# Reading a nanobody interface on E_1r26

The surface that this nanobody covers on E_1r26 combines helices, strands and short loops, with aromatic and aliphatic side chains set among charged ones. All structures and binding effects described here are computed, not measured.

Target sequence: MARPSNVKPSPHVIKSLEELREATASNRISVIVFTHPDSKRSKEIKEKLKKLAEEFPDVDIYLVDTSTNPEAREWYNITSVPTFVIEKGGEPLGEVKGPDIDKLRETLDELLARLEHHHHHH

Starting nanobody: EVQLVESGGGLVQAGGSLRLSCAASGFTFSNYSHTWYRQAPGKEREWVAAINPNDKPVYADSVKGRFTISRDNSKNTVYLQMNSLKPEDTAVYYCNVGEYGSGPGAETYWGQGTQVTVSS

Predicted structure:
């Protein structure tokens, strides 16, 4: 599934591993959020993710329900939910396990600073 | 020292086939995901195919059914078999291997690329 380069800053629901790999191959930072409908911790973070998407307009957030996307869960070896996987251009950048949005925010801040430093100082 | 070396590129007529190799040295690849990317002149680099440690492949829609990714762990080598090649497959093909780390602690490696040119 191809997207315009102007993807909006909001959580996007992913329905397959192939869709996920295509979406996260962009040159923007992608946060992949693995969830499960039976996980209270996963449900509790959804409102926080909307706020996070507004806070980081240069970051795309994708939601992957592991109960309907077993191939994506297995591809990424997800053993607990929620788990946040961070990629750019399909390349790994980091991972945060558990519902720790503050840790995710700190991780994104550091990753964006690394990228801004390289882009603005070259 | 970790190195990835791509090989197998070349000039081929449309409808033809090529097999790309990505050979690793300096560590064993069996526990990592491997990804083939490609970049045509004037275009962004795009994901092509990937294979995880359990040998589960995934393909971009544009190559599904034509390309096959595979791995030979005894040779630390990943292959991309490209069949039914089209001019739009013309690009430099890159091998990438990566591992996620906690927080911002990922580790990745890239090869230097191999050129594939498909003439009509």
């Amino acid at each position: 599934m191809a997207r315009p380069s102007n993807v909006k800053p909001s959580p996007h629901v992913i329905k397959s591993l192939e869709e996920l790999r295509e979406a996260t191959a962009s040159n923007r930072i992608s946060v992949i959020v693995f969830t499960h409908p039976d996980s209270k911790r996963s449900k509790e973070i959804k409102e926080k993710l909307k706020k996070l998407a507004e806070e980081f307009p240069d970051v795309d957030i994708y939601l992957v329900d592991t109960s309907t996307n077993p191939e994506a869960r297995e591809w990424y070896n997800i053993t607990s939910v929620p788990t946040f996987v961070i990629e750019k251009g399909g390349e790994p950048l980091g991972e945060v396990k558990g519902p720790d949005i503050d840790k995710l925010r700190e991780t994104l801040d550091e990753l964006l600073a690394r990228l801004e430093h390289h882009h603005h100082h070259h | 020292e970790v190195q990835l070396v791509e090989s197998g590129g070349g000039l081929v007529q449309a409808g033809g086939s090529l097999r790309l190799s990505c050979a690793a040295s300096g560590f064993t690849f069996s526990n990592y995901s491997h990804t083939w990317y490609r970049q045509a002149p004037g275009k962004e680099r795009e994901w092509v195919a990937a294979i995880n440690p359990n040998d589960k492949p995934v393909y971009a829609d544009s190559v599904k059914g034509r390309f096959t990714i595979s791995r030979d762990n005894s040779k630390n080598t990943v292959y991309l078999q490209m069949n039914s090649l089209k001019p739009e497959d013309t690009a430099v093909y890159y091998c990438n291997v990566g591992e996620y780390g906690s927080g911002p602690g990922a580790e990745t490696y890239w090869g230097q690329g191999t050129q594939v040119t498909v003439s009509s």

Numbering is sequential along each chain rather than following an antibody scheme. Every replacement is in the binder, and each mutant is built on, and compared with, the running best.

## 1. What does p.Tyr100His do?

Predicted affinity falls sharply, and the starting design remains the running best. In CDR3, Tyr100 lies against target Tyr76, Val85, Glu87, Pro92 and Glu95 and hydrogen-bonds to Glu87. The histidine mutant cannot be placed reliably, perhaps because its smaller, more polar ring cannot span this patch.

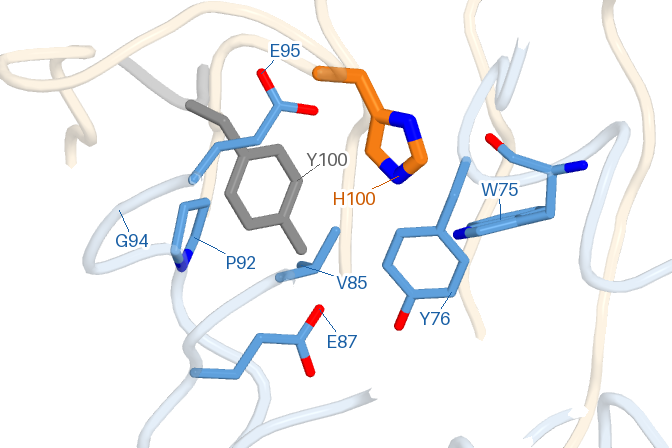
p.Tyr100His is overlaid on the earlier pose near target Tyr76, Val85, Glu87 and Pro92, with the old side chain gray, the new one orange and target residues blue. Only one of the repeated predictions is pictured each time, with dashes for its possible hydrogen bonds; the text goes by what most predictions agree on, which may be fewer bonds.

## 2. How does p.Thr35Pro + p.Val58Ala fare?

The pair is strongly disfavored by the calculation and yields no dependable pose. Thr35 in CDR1 makes no lasting target contact, while Val58 in CDR2 nestles against target Leu17, Arg21 and Trp75. Alanine could leave a gap and proline could distort the binder's backbone, but their effects cannot be separated.

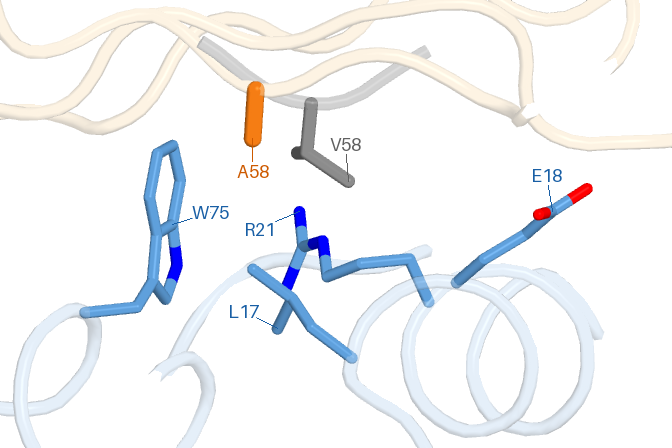
p.Val58Ala is shown beside target Leu17, Glu18, Arg21 and Trp75.

## 3. What follows from p.Gly98Lys + p.Ala106Pro?

This mutant ranks far lower, with its placement uncertain. In CDR3, Gly98 only grazes target Pro92, and Ala106 rests on target Pro92 and Leu93. Lysine adds bulk, while proline restricts the backbone and removes its amide hydrogen. Either might upset the loop.

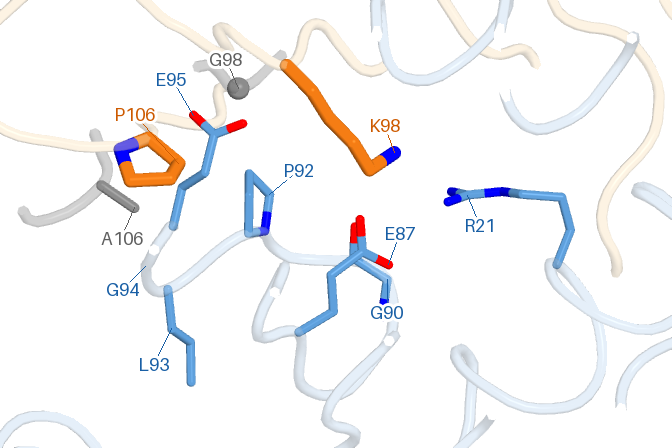
p.Gly98Lys + p.Ala106Pro appears with target Pro92, Leu93 and Gly94.

## 4. What is the effect of p.Ser102Asp?

Predicted affinity rises, and this mutant becomes the running best. Ser102 in CDR3 merely brushes target Glu95, whereas aspartate forms a salt bridge with target Lys103. That charge pairing probably explains the gain, although binder Trp47 also picks up contact with target Ala25.

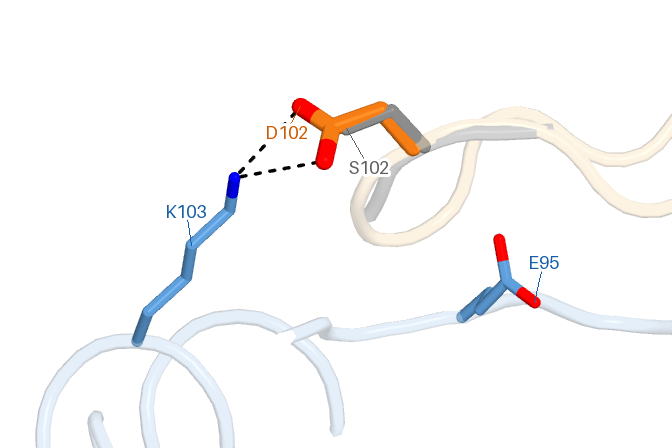
p.Ser102Asp is drawn with target Glu95 and Lys103.

## 5. How does the complex respond to p.Ser33Arg?

The replacement is favored by the calculation and joins Asp102 in the running best. Ser33 in CDR1 hardly reaches target Trp75, but the longer arginine lies against it, plausibly covering more of the aromatic surface. The gain comes even though binder Tyr100 loses its packing with target Glu87 and binder Asp61 approaches the similarly charged target Glu18.

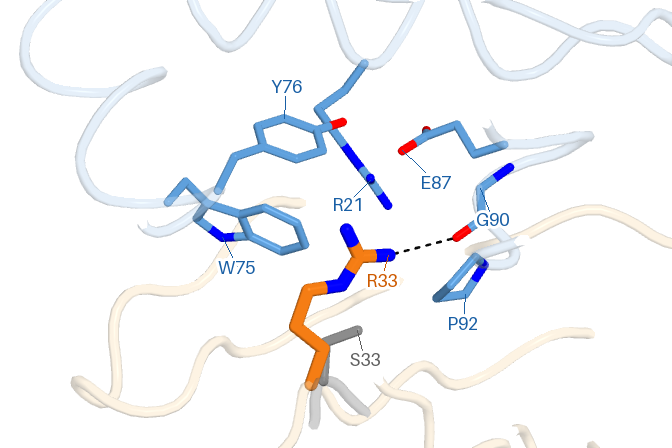
p.Ser33Arg is shown near target Trp75, Tyr76 and Glu87.

## 6. Where does p.Asp102Ser + p.Pro104Thr rank?

It ranks lower and is set aside. Restoring serine removes the salt bridge to target Lys103. In CDR3, Thr104 keeps proline's contacts with the target helix at Thr107, Glu110, Leu111 and Arg114, and adds side-chain hydrogen bonds to Glu110 and Arg114. Binder Ala106 loses a backbone hydrogen bond with target Leu93. Given mutant 4, the missing salt bridge probably contributes, while threonine's own effect is unresolved.

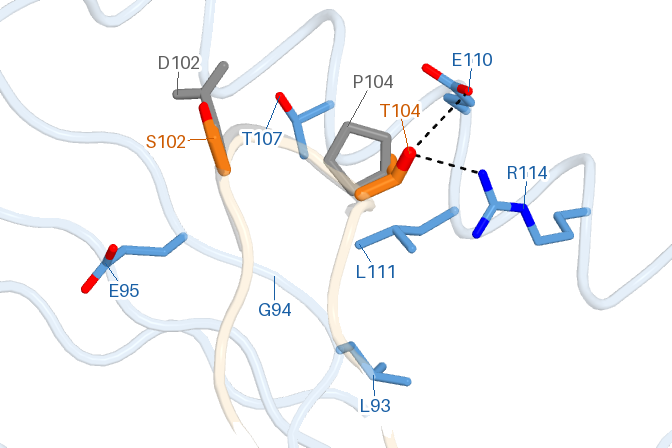
p.Asp102Ser + p.Pro104Thr appears with target Glu95, Thr107, Glu110, Leu111 and Arg114.

## 7. What comes of p.Asn54Lys?

Predicted affinity is essentially unchanged, so the running best keeps asparagine. Asn54 in CDR2 has no persistent target partner, and lysine only skims target Asn77. The position seems too peripheral for the added charge to matter.

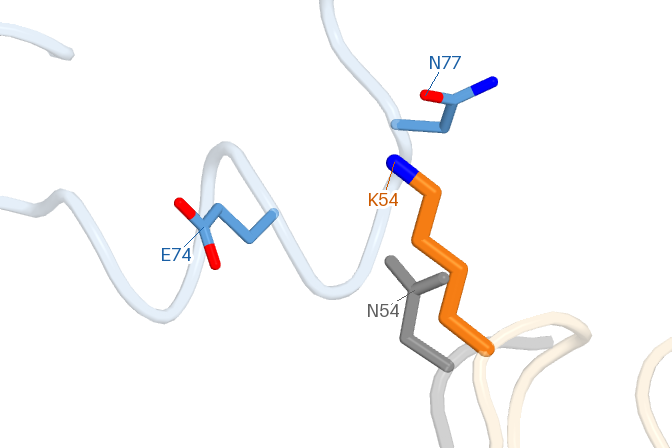
p.Asn54Lys is drawn beside target Glu74 and Asn77.

## 8. What happens with p.Asp102Asn + p.Ala106Tyr?

Together they are predicted to destabilize the complex, and neither is kept. Asparagine resembles aspartate but lacks its charge, and the salt bridge to target Lys103 fades to a glancing contact. Tyr106 scarcely meets target Pro92, giving up alanine's packing and its backbone hydrogen bond with target Leu93. Either loss could be responsible.

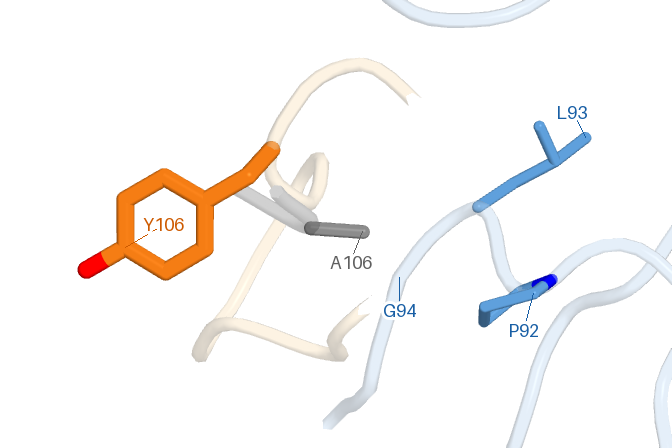
p.Ala106Tyr is shown with target Pro92, Leu93 and Gly94.

## 9. How is p.Pro104Ile received?

The calculation strongly disfavors it. Isoleucine still lies against target Thr107, Glu110 and Leu111 and now also Arg114, but the backbone hydrogen bond to Arg114 disappears. So does the one between binder Ala106 and target Leu93. The bulkier side chain may push the loop out of position despite its additional packing.

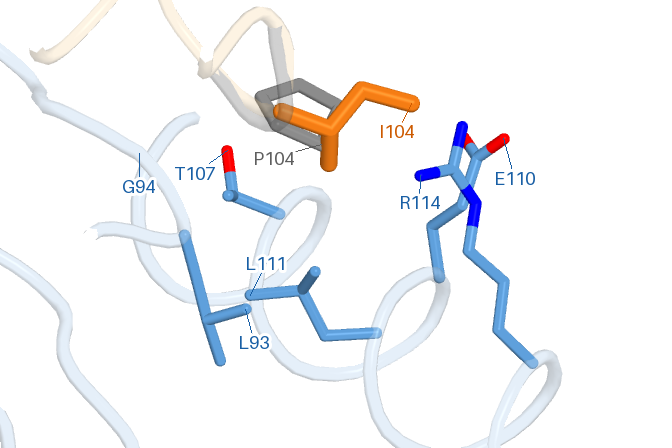
p.Pro104Ile appears beside target Thr107, Glu110, Leu111 and Arg114.

## 10. What does p.Pro104Met + p.Gly105Ala bring?

Predicted affinity falls steeply, leaving the running best in place. Methionine touches target Glu110, Leu111 and Arg114, but loses proline's contact with Thr107 and the backbone bond to Arg114. Ala105 lacks glycine's light touch on target Leu93, and binder Ala106 loses its Pro92 packing and Leu93 hydrogen bond. A new salt bridge from binder Lys56 to target Glu74 does not compensate. Crowding is plausible, though either replacement could cause it.

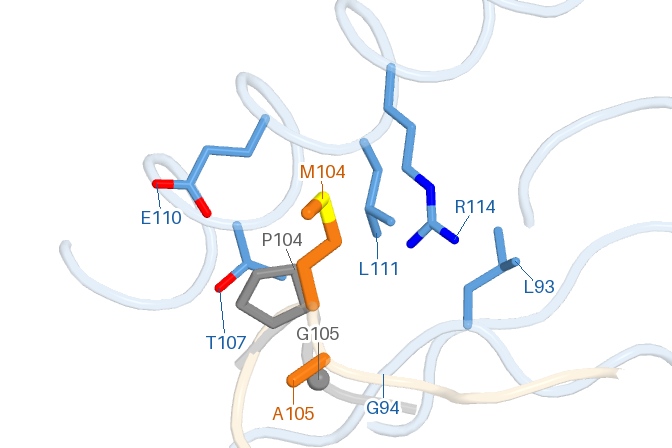
p.Pro104Met + p.Gly105Ala is drawn with target Leu93, Glu110, Leu111 and Arg114.

## 11. How does p.Asp102Leu compare?

It ranks much lower and has no reliable pose. Leucine cannot form aspartate's salt bridge with target Lys103. Serine also lacks that bridge yet gives a defined complex, so a bulky, nonpolar group between target Glu95 and Lys103 may carry an extra cost.

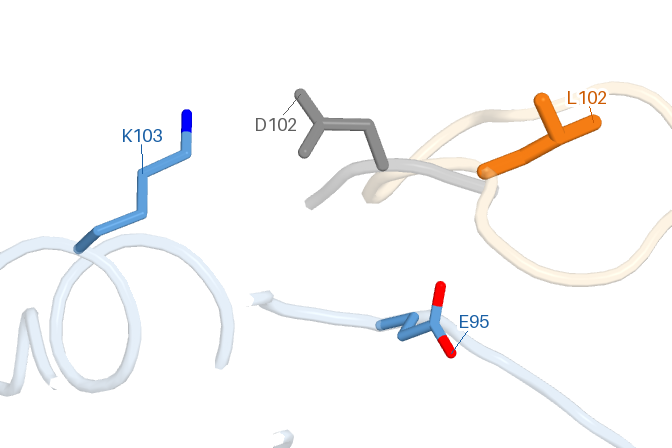
p.Asp102Leu is shown with target Glu95 and Lys103.

## 12. What results from p.Ala106Val?

The replacement is predicted to destabilize the complex and is dropped. Valine preserves packing with target Pro92 and Leu93 but loses the backbone hydrogen bond to Leu93. Farther along the binder, Thr108 loses packing and Trp110 a hydrogen bond with target Glu91. The branched side chain may shift this stretch along the target strand.

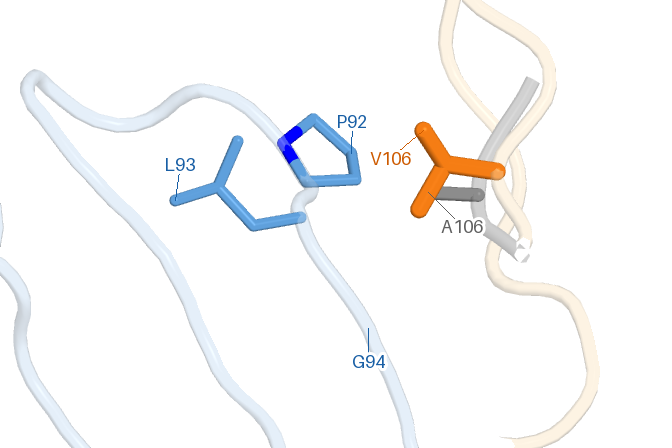
p.Ala106Val appears beside target Pro92, Leu93 and Gly94.

## 13. What is the outcome of p.Gly101Arg + p.Thr108Ser?

The pair ranks higher, and both CDR3 replacements enter the running best. Arg101 retains glycine's backbone hydrogen bond with target Glu95. Ser108 keeps threonine's hydrogen bond and packing with target Glu91 but no longer rests on Pro92. Binder Arg33 stops packing against target Trp75, and the Ala106 backbone bond to target Leu93 is lost. These contacts do not explain the gain, and neither replacement can be credited alone.

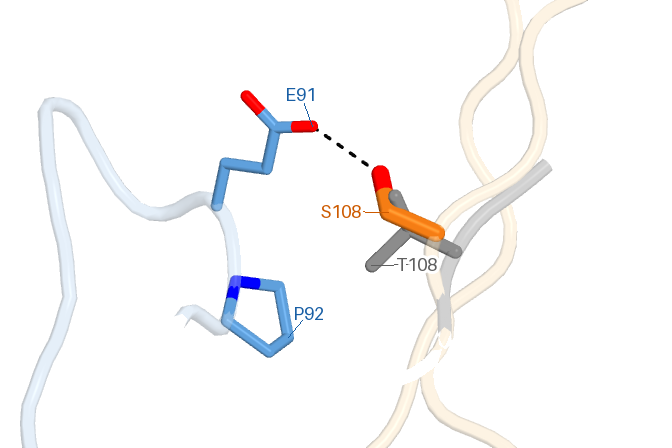
p.Thr108Ser is drawn with target Glu91 and Pro92.

## 14. How does p.Asp102Arg + p.Ser108Asp perform?

Predicted affinity falls markedly, and no trustworthy pose emerges. Arginine puts a positive charge where Asp102 pairs with target Lys103, while aspartate puts a negative one where Ser108 hydrogen-bonds to target Glu91. Repulsion is plausible at both sites, but this mutant cannot distinguish them.

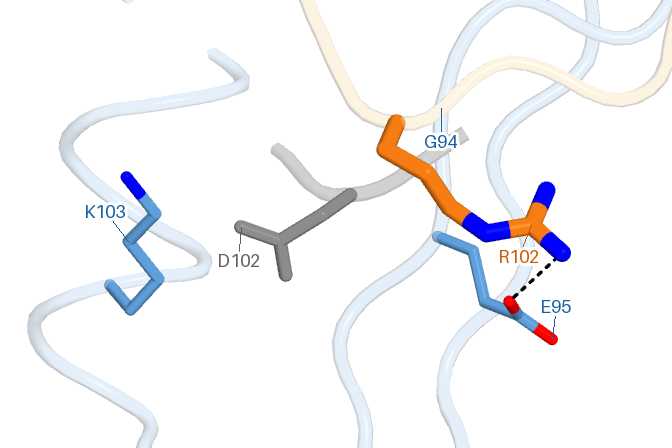
p.Asp102Arg is shown near target Gly94, Glu95 and Lys103.

## 15. What does the calculation make of p.Arg33Ile + p.Asp102Arg?

The combination is heavily disfavored. In the running best, Arg33 hydrogen-bonds to the backbone of target Trp75 and Tyr76 and lies against Tyr76. Isoleucine, with no polar group in its side chain, only packs against Trp75. Arg102 gives up the target Lys103 salt bridge for a faint contact with Glu95, and binder Tyr100 loses packing with target Gly94 and Glu95. Both replacements remove polar interactions, so both may contribute.

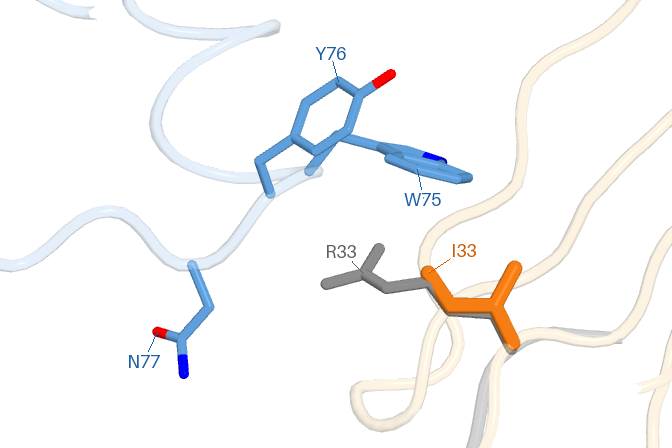
p.Arg33Ile appears with target Trp75, Tyr76 and Asn77.

## 16. Where does p.Pro104Ala stand?

It ranks about level with the running best, which keeps proline. Alanine loses contact with target Thr107 but retains packing with Glu110 and Leu111 and the backbone hydrogen bond to Arg114. Set beside the isoleucine and methionine mutants, this suggests that compactness matters more than the proline ring itself.

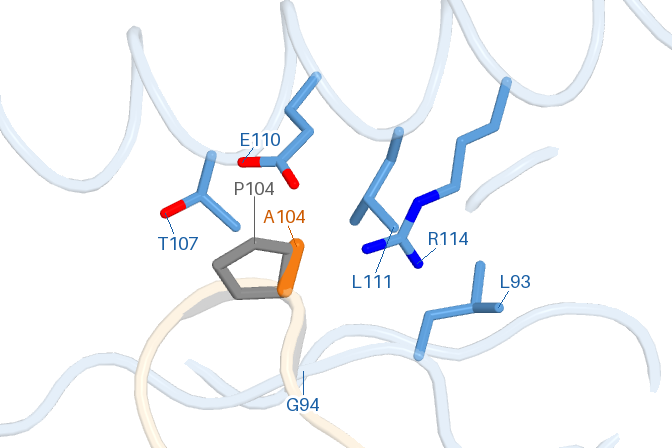
p.Pro104Ala is drawn beside target Thr107, Glu110, Leu111 and Arg114.

## 17. What does p.Ser108Asp do alone?

It is predicted to destabilize the complex severely and is not kept. Serine's hydrogen bond and packing with target Glu91 give way to two negative charges close together. Binder Arg33 also rearranges, trading its bonds to the backbone of target Trp75 and Tyr76 for a salt bridge with Glu87, near the positive Arg21. Repulsion from Glu91 is the likely trigger, and this replacement alone could account for the fall in mutant 14.

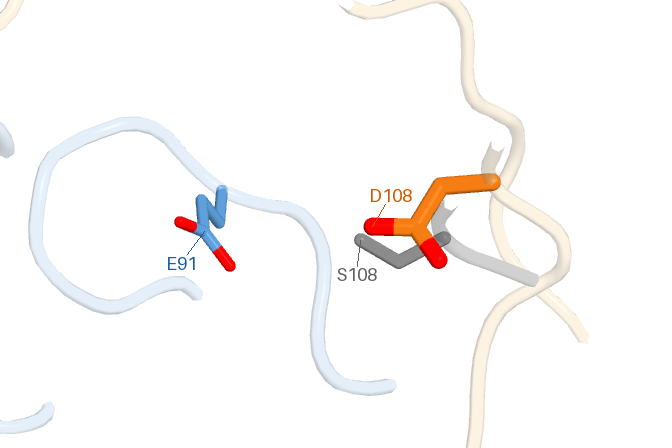
p.Ser108Asp is shown with target Glu91.

## The overall best design

Mutant 13 is the overall best, carrying p.Ser33Arg + p.Gly101Arg + p.Ser102Asp + p.Thr108Ser. It ranks far above the starting nanobody, and its interface is predicted with confidence.

Final nanobody: EVQLVESGGGLVQAGGSLRLSCAASGFTFSNYRHTWYRQAPGKEREWVAAINPNDKPVYADSVKGRFTISRDNSKNTVYLQMNSLKPEDTAVYYCNVGEYRDGPGAESYWGQGTQVTVSS

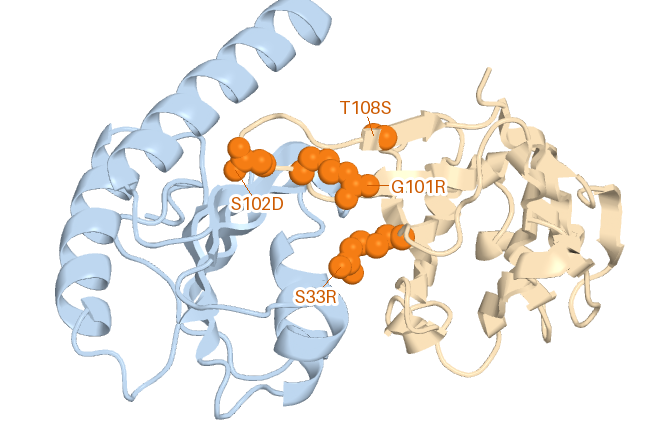
The whole final complex shows the target in pale blue and the binder in pale orange, with side chains that differ from the start as orange spheres.

## What this target wants from a binder

The predictions favor a CDR3 that follows the target strand from Glu91 to Glu95, with backbone hydrogen bonds from binder positions 101 and 103 to Glu95. They favor tyrosine at 100 over histidine, and aspartate at 102 to meet target Lys103. Binder position 104 suits compact proline or alanine against the target helix, and 106 suits alanine. At 108, a small hydroxyl side chain pairs with target Glu91. Arg101 and Ser108 are favored together, with their separate contributions unknown.

Around target Trp75 and Tyr76, the predictions favor arginine at binder position 33. Ala50, Asn52, Lys56 and Val58 of the binder also cover Trp75, while framework Tyr37, Trp47, Lys64 and Trp110 extend the interface, though none of these is tested alone.

The calculation argues against added bulk at binder positions 104 and 106, loss of the negative charge at 102, and an acidic side chain at 108 facing target Glu91.